Side-chain substitutions in a nanobody directed at a helix-hairpin-helix protein

The target is a helix-hairpin-helix DNA-binding motif class 1 domain-containing protein from a marine sediment metagenome.

Target sequence: MSNELERVSGIGPVSATNLNKAGVKTIEEIAVAKPEDLAWIKGIGIISARKIIENANDLLKLEKNIQLVLDSIKENVIK

Starting nanobody, numbered sequentially along the chain: EVQLVESGGGLVQPGGSLRLSCAASGYSVSSYHHGWYRQAPGKGREFVAAILKNGLTNYADSVKGRFTISRDNSKNTVYLQMNSLRAEDTAVYYCAAKRRILSREQYWGQGTQVTVSS

Modelled complex:
């Protein structure tokens, strides 16, 4: 079973496990985190924390855009 | 009431050592995550080190190998051992505590001055 957080570029298996052990479980939590808070986690430095947060936001934006397109397709089919 | 009181700062020559203490009251240090931050004049506050509830530690690259964070549950105190001090370590050092890593609620001490100067 892969860790959900590993979907974020820059989060590997070890970092994902350490984040989960610290109570951080969702990509949404990562996306709104302060870099200096993520830097408390072994394996995450301040520079990588900034990249991880950026990547989490990009992933969520992509997923939101995909959902909007799917919703638009559904409405055109239903009519 | 959650309170944090730092001590152990002072003036030290380059290459010297200091141990900072963060005495906690109103909670058990084993129940919270703890961190040290520092702020040099005219600069933003910078992460230094953390010790999590489960004992896992992390350090900023600039201090790795020179600083060690630890805690003593019997004294309800968190420590920062600072070795091989450099001029760029000069700052006010702050102890911080929080229940969850991503909590907006974070407790701070008053800070203790560390000055590394010839």
């Amino acid at each position: 079973m892969s860790n959900e957080l590993e979907r974020v570029s820059g989060i590997g298996p070890v970092s994902a496990t350490n984040l989960n052990k610290a109570g951080v479980k969702t990509i949404e939590e990562i996306a709104v985190a302060k870099p200096e808070d993520l830097a408390w986690i072994k394996g995450i430095g301040i520079i990588s924390a900034r990249k991880i947060i950026e990547n989490a936001n990009d992933l969520l934006k992509l997923e939101k855009n995909i959902q909007l397109v799917l919703d638009s397709i559904k409405e055109n089919v239903i009519k | 009431e959650v309170q944090l009181v730092e001590s152990g700062g002072g003036l030290v020559q380059p290459g010297g050592s200091l141990r900072l203490s963060c005495a906690a009251s109103g909670y058990s240090v084993s129940s919270y995550h703890h961190g040290w931050y520092r702020q040099a004049p005219g600069k933003g506050r910078e992460f230094v080190a953390a010790i999590l509830k489960n004992g896992l530690t992390n350090y900023a690259d600039s201090v790795k190998g020179r600083f060690t964070i630890s805690r003593d549950n019997s004294k309800n105190t968190v420590y920062l051992q600072m070795n091989s001090l450099r001029a760029e370590d000069t700052a006010v050092y702050y102890c911080a505590a929080k229940r969850r890593i991503l909590s907006r609620e974070q407790y701070w001490g008053q800070g203790t001055q560390v000055t590394v100067s010839s």

All structures and outcomes described here are computed, and none has been measured experimentally.

The first candidate, K98R+I101P, alters two residues in the binder's CDR3. Lys98 forms a salt bridge with the target's Asp37 and rests against its Trp40, while Ile101 contacts the target's Val24, Trp40 and Ile41. Predicted affinity falls sharply relative to the starting design. No reliable binding arrangement emerges, and the paired change leaves open which substitution is responsible.

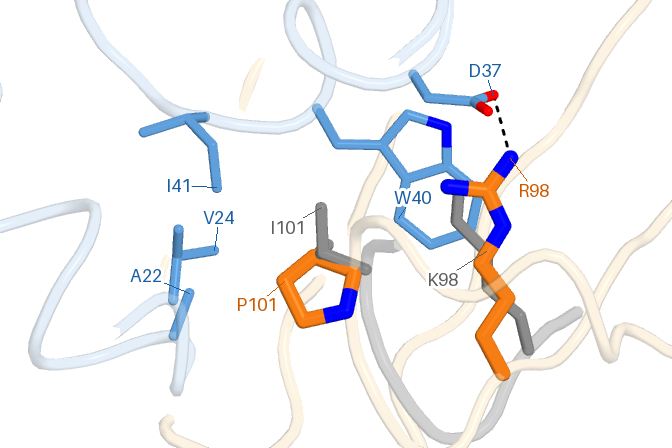
K98R+I101P near target Val24, Asp37, Trp40 and Ile41, with old side chains in gray, new ones in orange and target residues in blue. The close-ups each come from a single predicted structure, whose polar contacts are dashed; the text goes by what most predictions agree on, which may be fewer bonds.

L56T+T57R changes CDR2, where Leu56 lies against the target's Lys42 and Thr57 only grazes it. Predicted binding parallels that of the working design, which remains the starting sequence. Thr56 has no persistent contact, Arg57 stays marginal, and the binder's Ile101 loses touch with target Ile41. The leucine's contact with Lys42 therefore seems to contribute little.

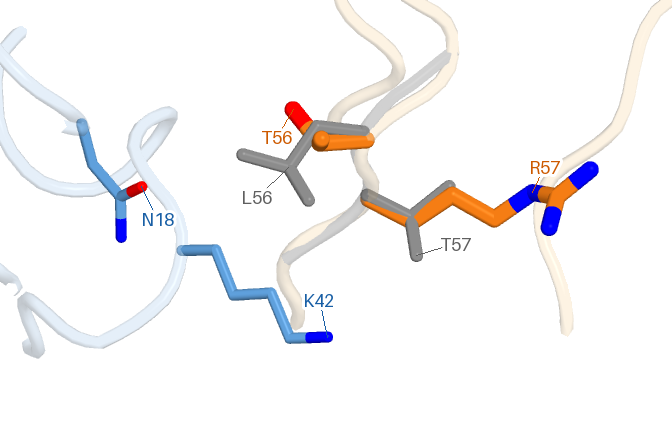
L56T+T57R beside target Asn18 and Lys42.

L52F+L56V replaces two CDR2 leucines, which contact target Trp40 and Lys42 respectively. The pair is predicted to make the nanobody bind much worse, and the complex cannot be placed with confidence. Since position 56 has already accepted a smaller residue, crowding of Trp40 by phenylalanine is the likelier explanation, although neither substitution is tested alone.

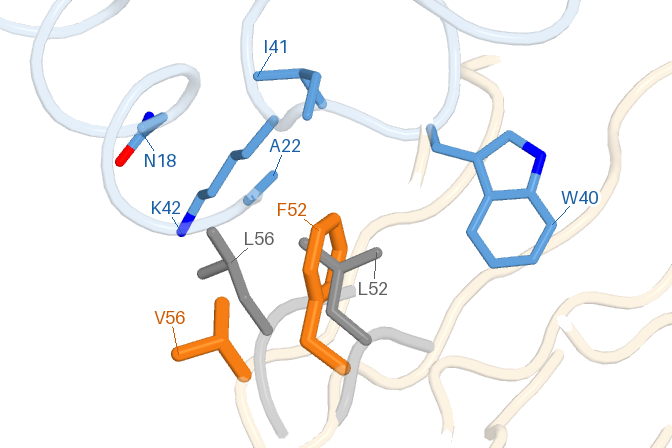
L52F+L56V with target Ala22, Trp40 and Lys42.

G35R+L102I pairs a CDR1 glycine at the edge of target Trp40 with a CDR3 leucine that lies across target Val24, Glu29 and Ala33. Modelling suggests far poorer binding, with no dependable structure. There may be no room for arginine beside the tryptophan, but isoleucine's branching close to the backbone could also disturb the fit.

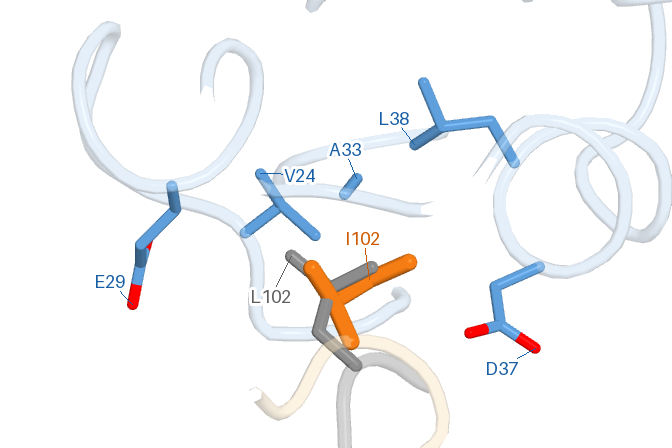
L102I with target Val24, Glu29 and Ala33.

K98R is next examined alone, at the lysine that pairs with target Asp37 and contacts Trp40. Adding it to the binder should make binding much weaker, and the model finds no convincing complex. Retaining the positive charge is evidently insufficient in this sequence, perhaps because the broader guanidinium group needs suitable neighbours. This substitution could by itself account for the first candidate's result.

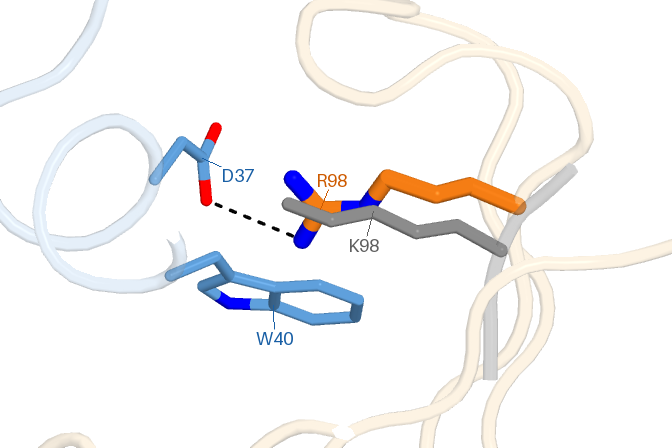
K98R beside target Asp37 and Trp40.

N58K+I101N removes the hydrophobic Ile101 together with Asn58 of CDR2, which hydrogen-bonds to the target backbone at Ala39, Ile41 and Ile44. Predicted binding after this change is greatly reduced, and the binder's placement is uncertain. Lysine cannot both donate and accept hydrogen bonds as an amide does, and asparagine is a poor match for Val24 and Ile41 of the target. Either loss could matter.

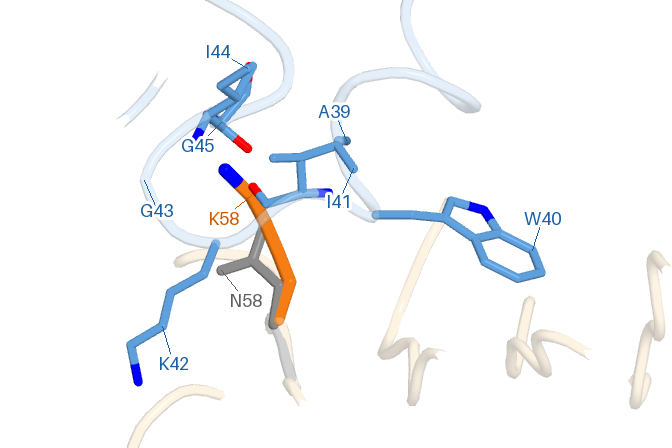
N58K laid onto the earlier design's pose, with target residues Ala39 to Gly45.

In N54S+I101M, the CDR2 asparagine only brushes target Lys21, while the isoleucine contacts target Val24, Trp40 and Ile41. The variant's predicted affinity roughly matches that of the working design. Ser54 makes no steady contact, and Met101 keeps the isoleucine's partners while adding Ala22. Elsewhere, binder Phe47 loses target Ala39 and binder Asn58 loses its bond to Ile44, possibly offsetting any gain. The candidate is not retained.

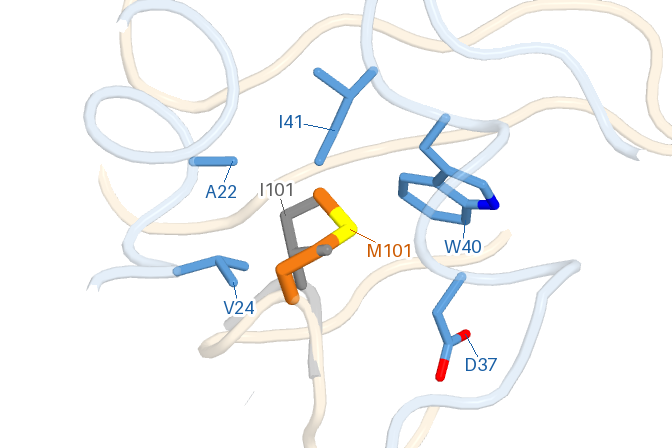
I101M among target Ala22, Val24, Trp40 and Ile41.

L56D+I101P again replaces the leucine against target Lys42 and the isoleucine against Val24, Trp40 and Ile41. Its predicted binding outperforms the working design, and both substitutions are carried forward. Asp56 keeps the Lys42 contact and forms a salt bridge with target Lys21, while Pro101 rests on target Ala22. Binder Leu102 now reaches Asp37 and Leu38, and binder Asn58 gains a bond to the Gly43 backbone while leaving Trp40. An acid suits the two lysines and proline may usefully stiffen CDR3, but their contributions cannot be separated.

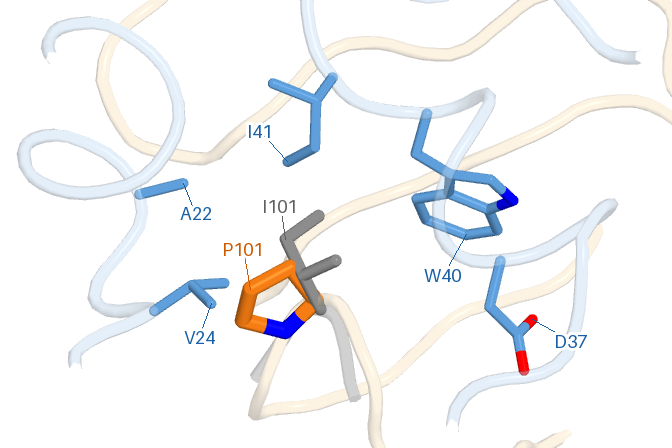
I101P with target Ala22, Val24, Trp40 and Ile41.

K98R is tested on this new background, where Lys98 still engages target Asp37 and Trp40. It is predicted to make the nanobody bind worse. Arg98 preserves both interactions, and the binder's framework Tyr37 gains a hydrogen bond to Asp37. However, the bridge from binder Asp56 to Lys21 and the bond from binder Asn58 to Gly43 disappear, suggesting that accommodating arginine here shifts CDR2.

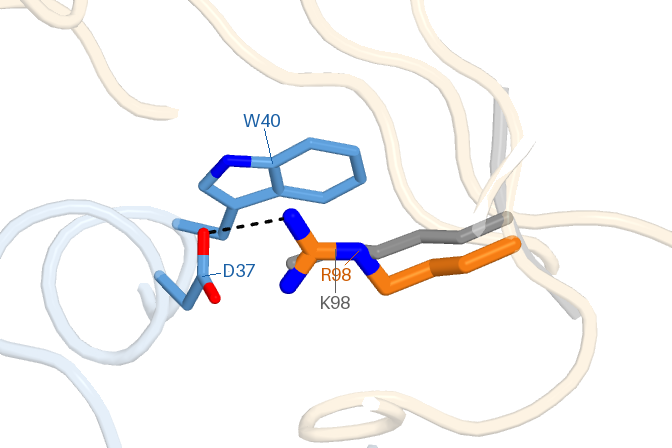
K98R alongside target Asp37 and Trp40.

P101V+L102P moves the proline one place along CDR3. Pro101 contacts target Ala22, and Leu102 covers target Val24, Glu29, Ile30, Ala33, Asp37 and Leu38. The calculation suggests much poorer binding. Val101 adds Asp37 and Ile41, but Pro102 keeps only Val24 and Ala33. Binder Asp56 also loses both lysines, and Asn58 its bond to Gly43. Proline probably cannot fill the leucine's space, and the altered loop may displace the rest of the interface.

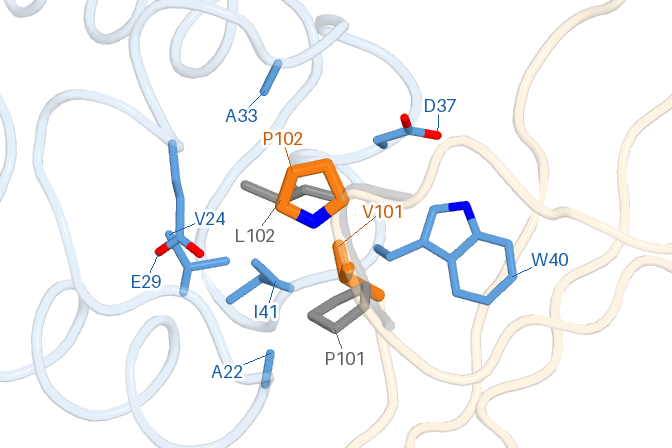
P101V+L102P with target Ala22, Val24, Ala33, Asp37 and Ile41.

H33D replaces a CDR1 histidine that lies against target Trp40. Adding it should make binding tighter, and it joins the working design. Asp33 still contacts the tryptophan, while binder Ala96 now reaches Trp40 and Pro101 reaches target Ile41. As no new salt bridge to the target appears, the smaller side chain may simply let the two surfaces settle closer together.

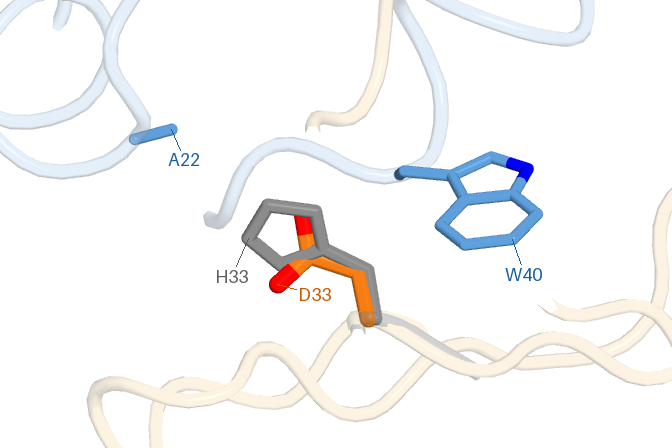
H33D near target Ala22 and Trp40.

D33R reverses the charge and lengthens the side chain at this same contact with target Trp40. Computed binding is greatly reduced, and no trustworthy complex results. The order of aspartate, then histidine, then arginine fits a site with limited room, although a preference for negative charge would fit as well.

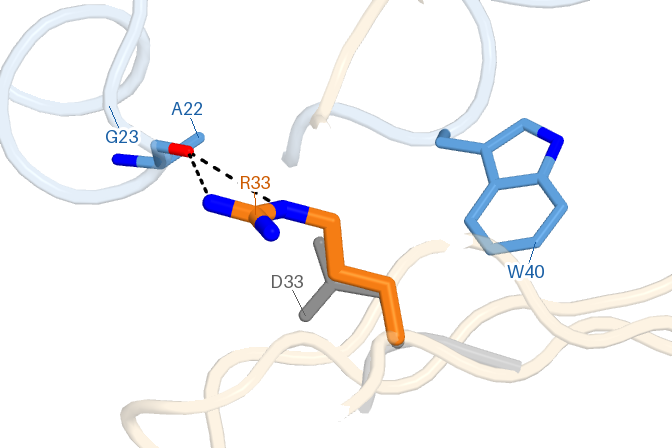
D33R near target Ala22, Gly23 and Trp40.

H34N+A96W changes His34 of CDR1, which scarcely reaches target Trp40, and Ala96 of CDR3, which sits directly against it. Predicted affinity decreases steeply, without a well-defined binding mode. A large indole at position 96 plausibly occupies space that the target's tryptophan needs, though the histidine may also support the binder's own structure.

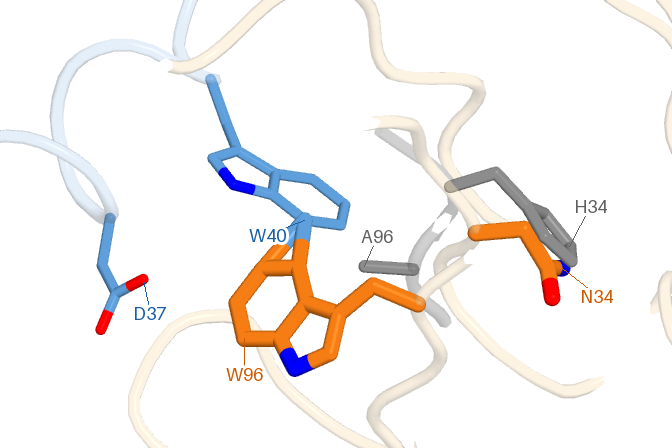
H34N+A96W with target Asp37 and Trp40.

K98R+E105I combines replacement of the lysine contacting target Asp37 and Trp40 with that of a CDR3 glutamate lacking any steady target contact. The variant is predicted to outperform the working design and takes its place. Arg98 retains the salt bridge and Trp40 contact and adds a hydrogen bond to the Asp37 backbone, while Ile105 supplies a new hydrophobic surface for Trp40. Binder Pro101 trades Ile41 for Gly23 and Val24, Ala96 leaves Trp40, and Tyr37 leaves target Glu36.

Arginine alone is unfavorable in both earlier backgrounds, so its acceptance probably depends on Ile105, Asp33 or both. Because E105I is never tested alone, arginine's own contribution remains unknown.

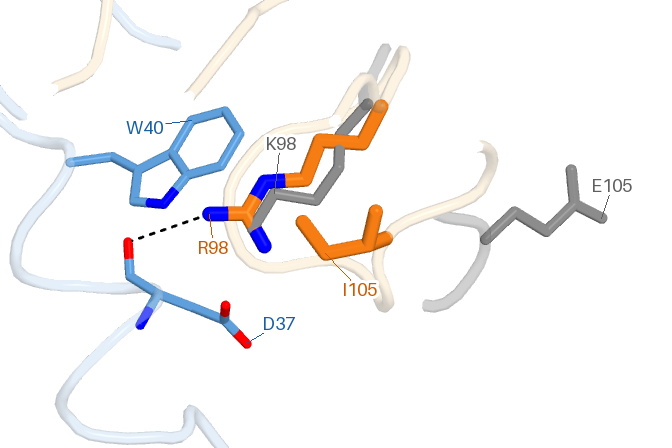
K98R+E105I with target Asp37 and Trp40.

L52V+R98D shortens the CDR2 leucine, now contacting target Ala22 and Trp40, and reverses the charge of the arginine paired with target Asp37. These substitutions are predicted to make the nanobody bind far worse, and the model yields no reliable complex. Two facing carboxylates would be expected to repel, and valine may additionally leave a gap beside the tryptophan.

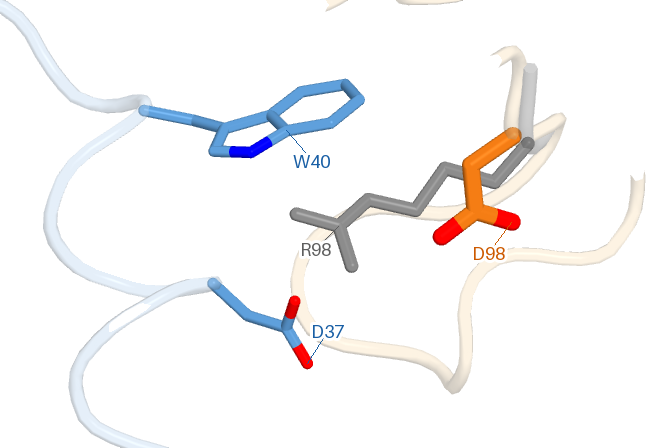
R98D near target Asp37 and Trp40.

D56T+S103G replaces Asp56, which at this stage contacts only Lys42 on the target, and CDR3 Ser103, which skims target Asp37. Modelling suggests poorer binding. Thr56 makes no lasting contact, and Gly103 remains peripheral. Threonine earlier stood in for leucine with little effect, so the decline may reflect loss of the negative charge near the target's lysines, although glycine could also loosen CDR3.

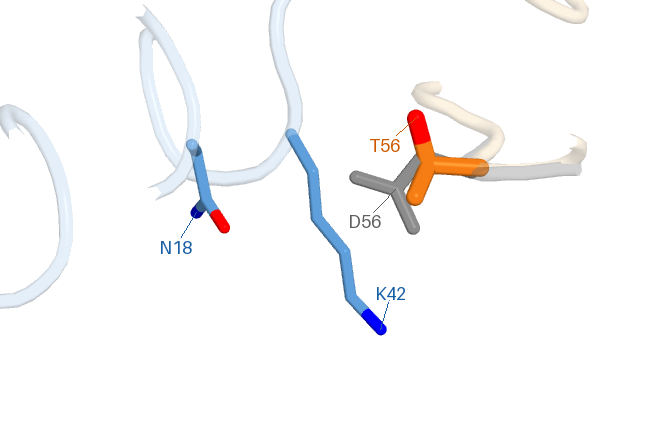
D56T beside target Asn18 and Lys42.

R98I+L102Y exchanges the arginine engaging target Asp37 and Trp40, along with the leucine covering target Val24, Glu29, Ala33 and Leu38. Adding this pair should make binding much weaker, and no confident arrangement is obtained. Isoleucine cannot form the salt bridge, and tyrosine may be too large for the leucine's site.

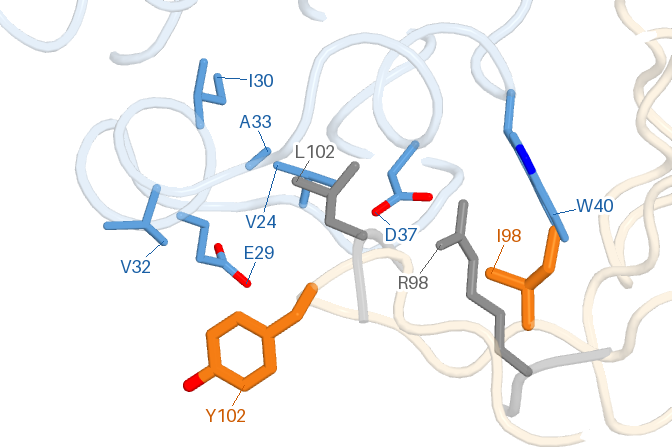
R98I+L102Y laid onto the earlier design's pose, with target Val24, Glu29, Ala33, Asp37 and Trp40.

The best design overall carries H33D+L56D+K98R+I101P+E105I. It is predicted to bind far better than the starting nanobody, and its interface is modelled with confidence.

Final sequence: EVQLVESGGGLVQPGGSLRLSCAASGYSVSSYDHGWYRQAPGKGREFVAAILKNGDTNYADSVKGRFTISRDNSKNTVYLQMNSLRAEDTAVYYCAARRRPLSRIQYWGQGTQVTVSS

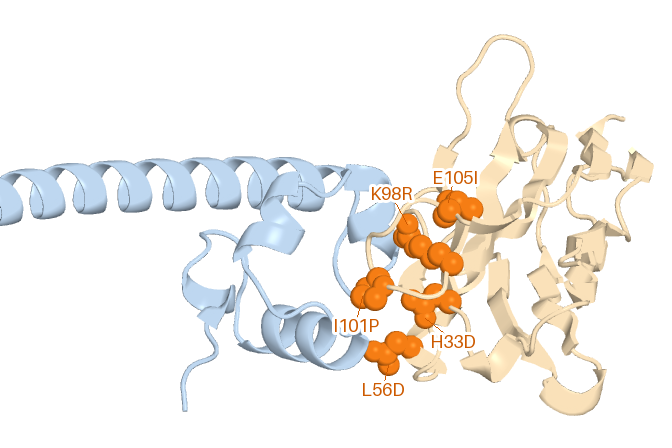
The whole final complex, with the target in pale blue, the binder in pale orange and the side chains that differ from the start as orange spheres.

The predictions favor a binder that encloses the target's Trp40 without crowding it. Binder Tyr37, Phe47, Ala50, Leu52 and Ile105 provide aromatic and aliphatic surfaces, Tyr37 also contributes a hydrogen bond, and position 33 does best with a short acidic residue. Target Asp37 calls for a positive charge at binder position 98, with arginine favored only in the company of Asp33 and Ile105.

On the target's loop, the models favor Asn58 of the binder, which bonds to the backbone from Ala39 to Ile44, and an aspartate at position 56 beside Lys42. The target surface formed by Ala22, Val24, Ala33 and Leu38 suits nonpolar residues, with proline at binder position 101 and leucine at 102.

The predictions argue against arginine at position 33 and, less firmly because these changes come in pairs, against bulky residues at 35, 52 or 96, loss of the positive charge at 98, and replacement of Leu52, Asn58 or Leu102.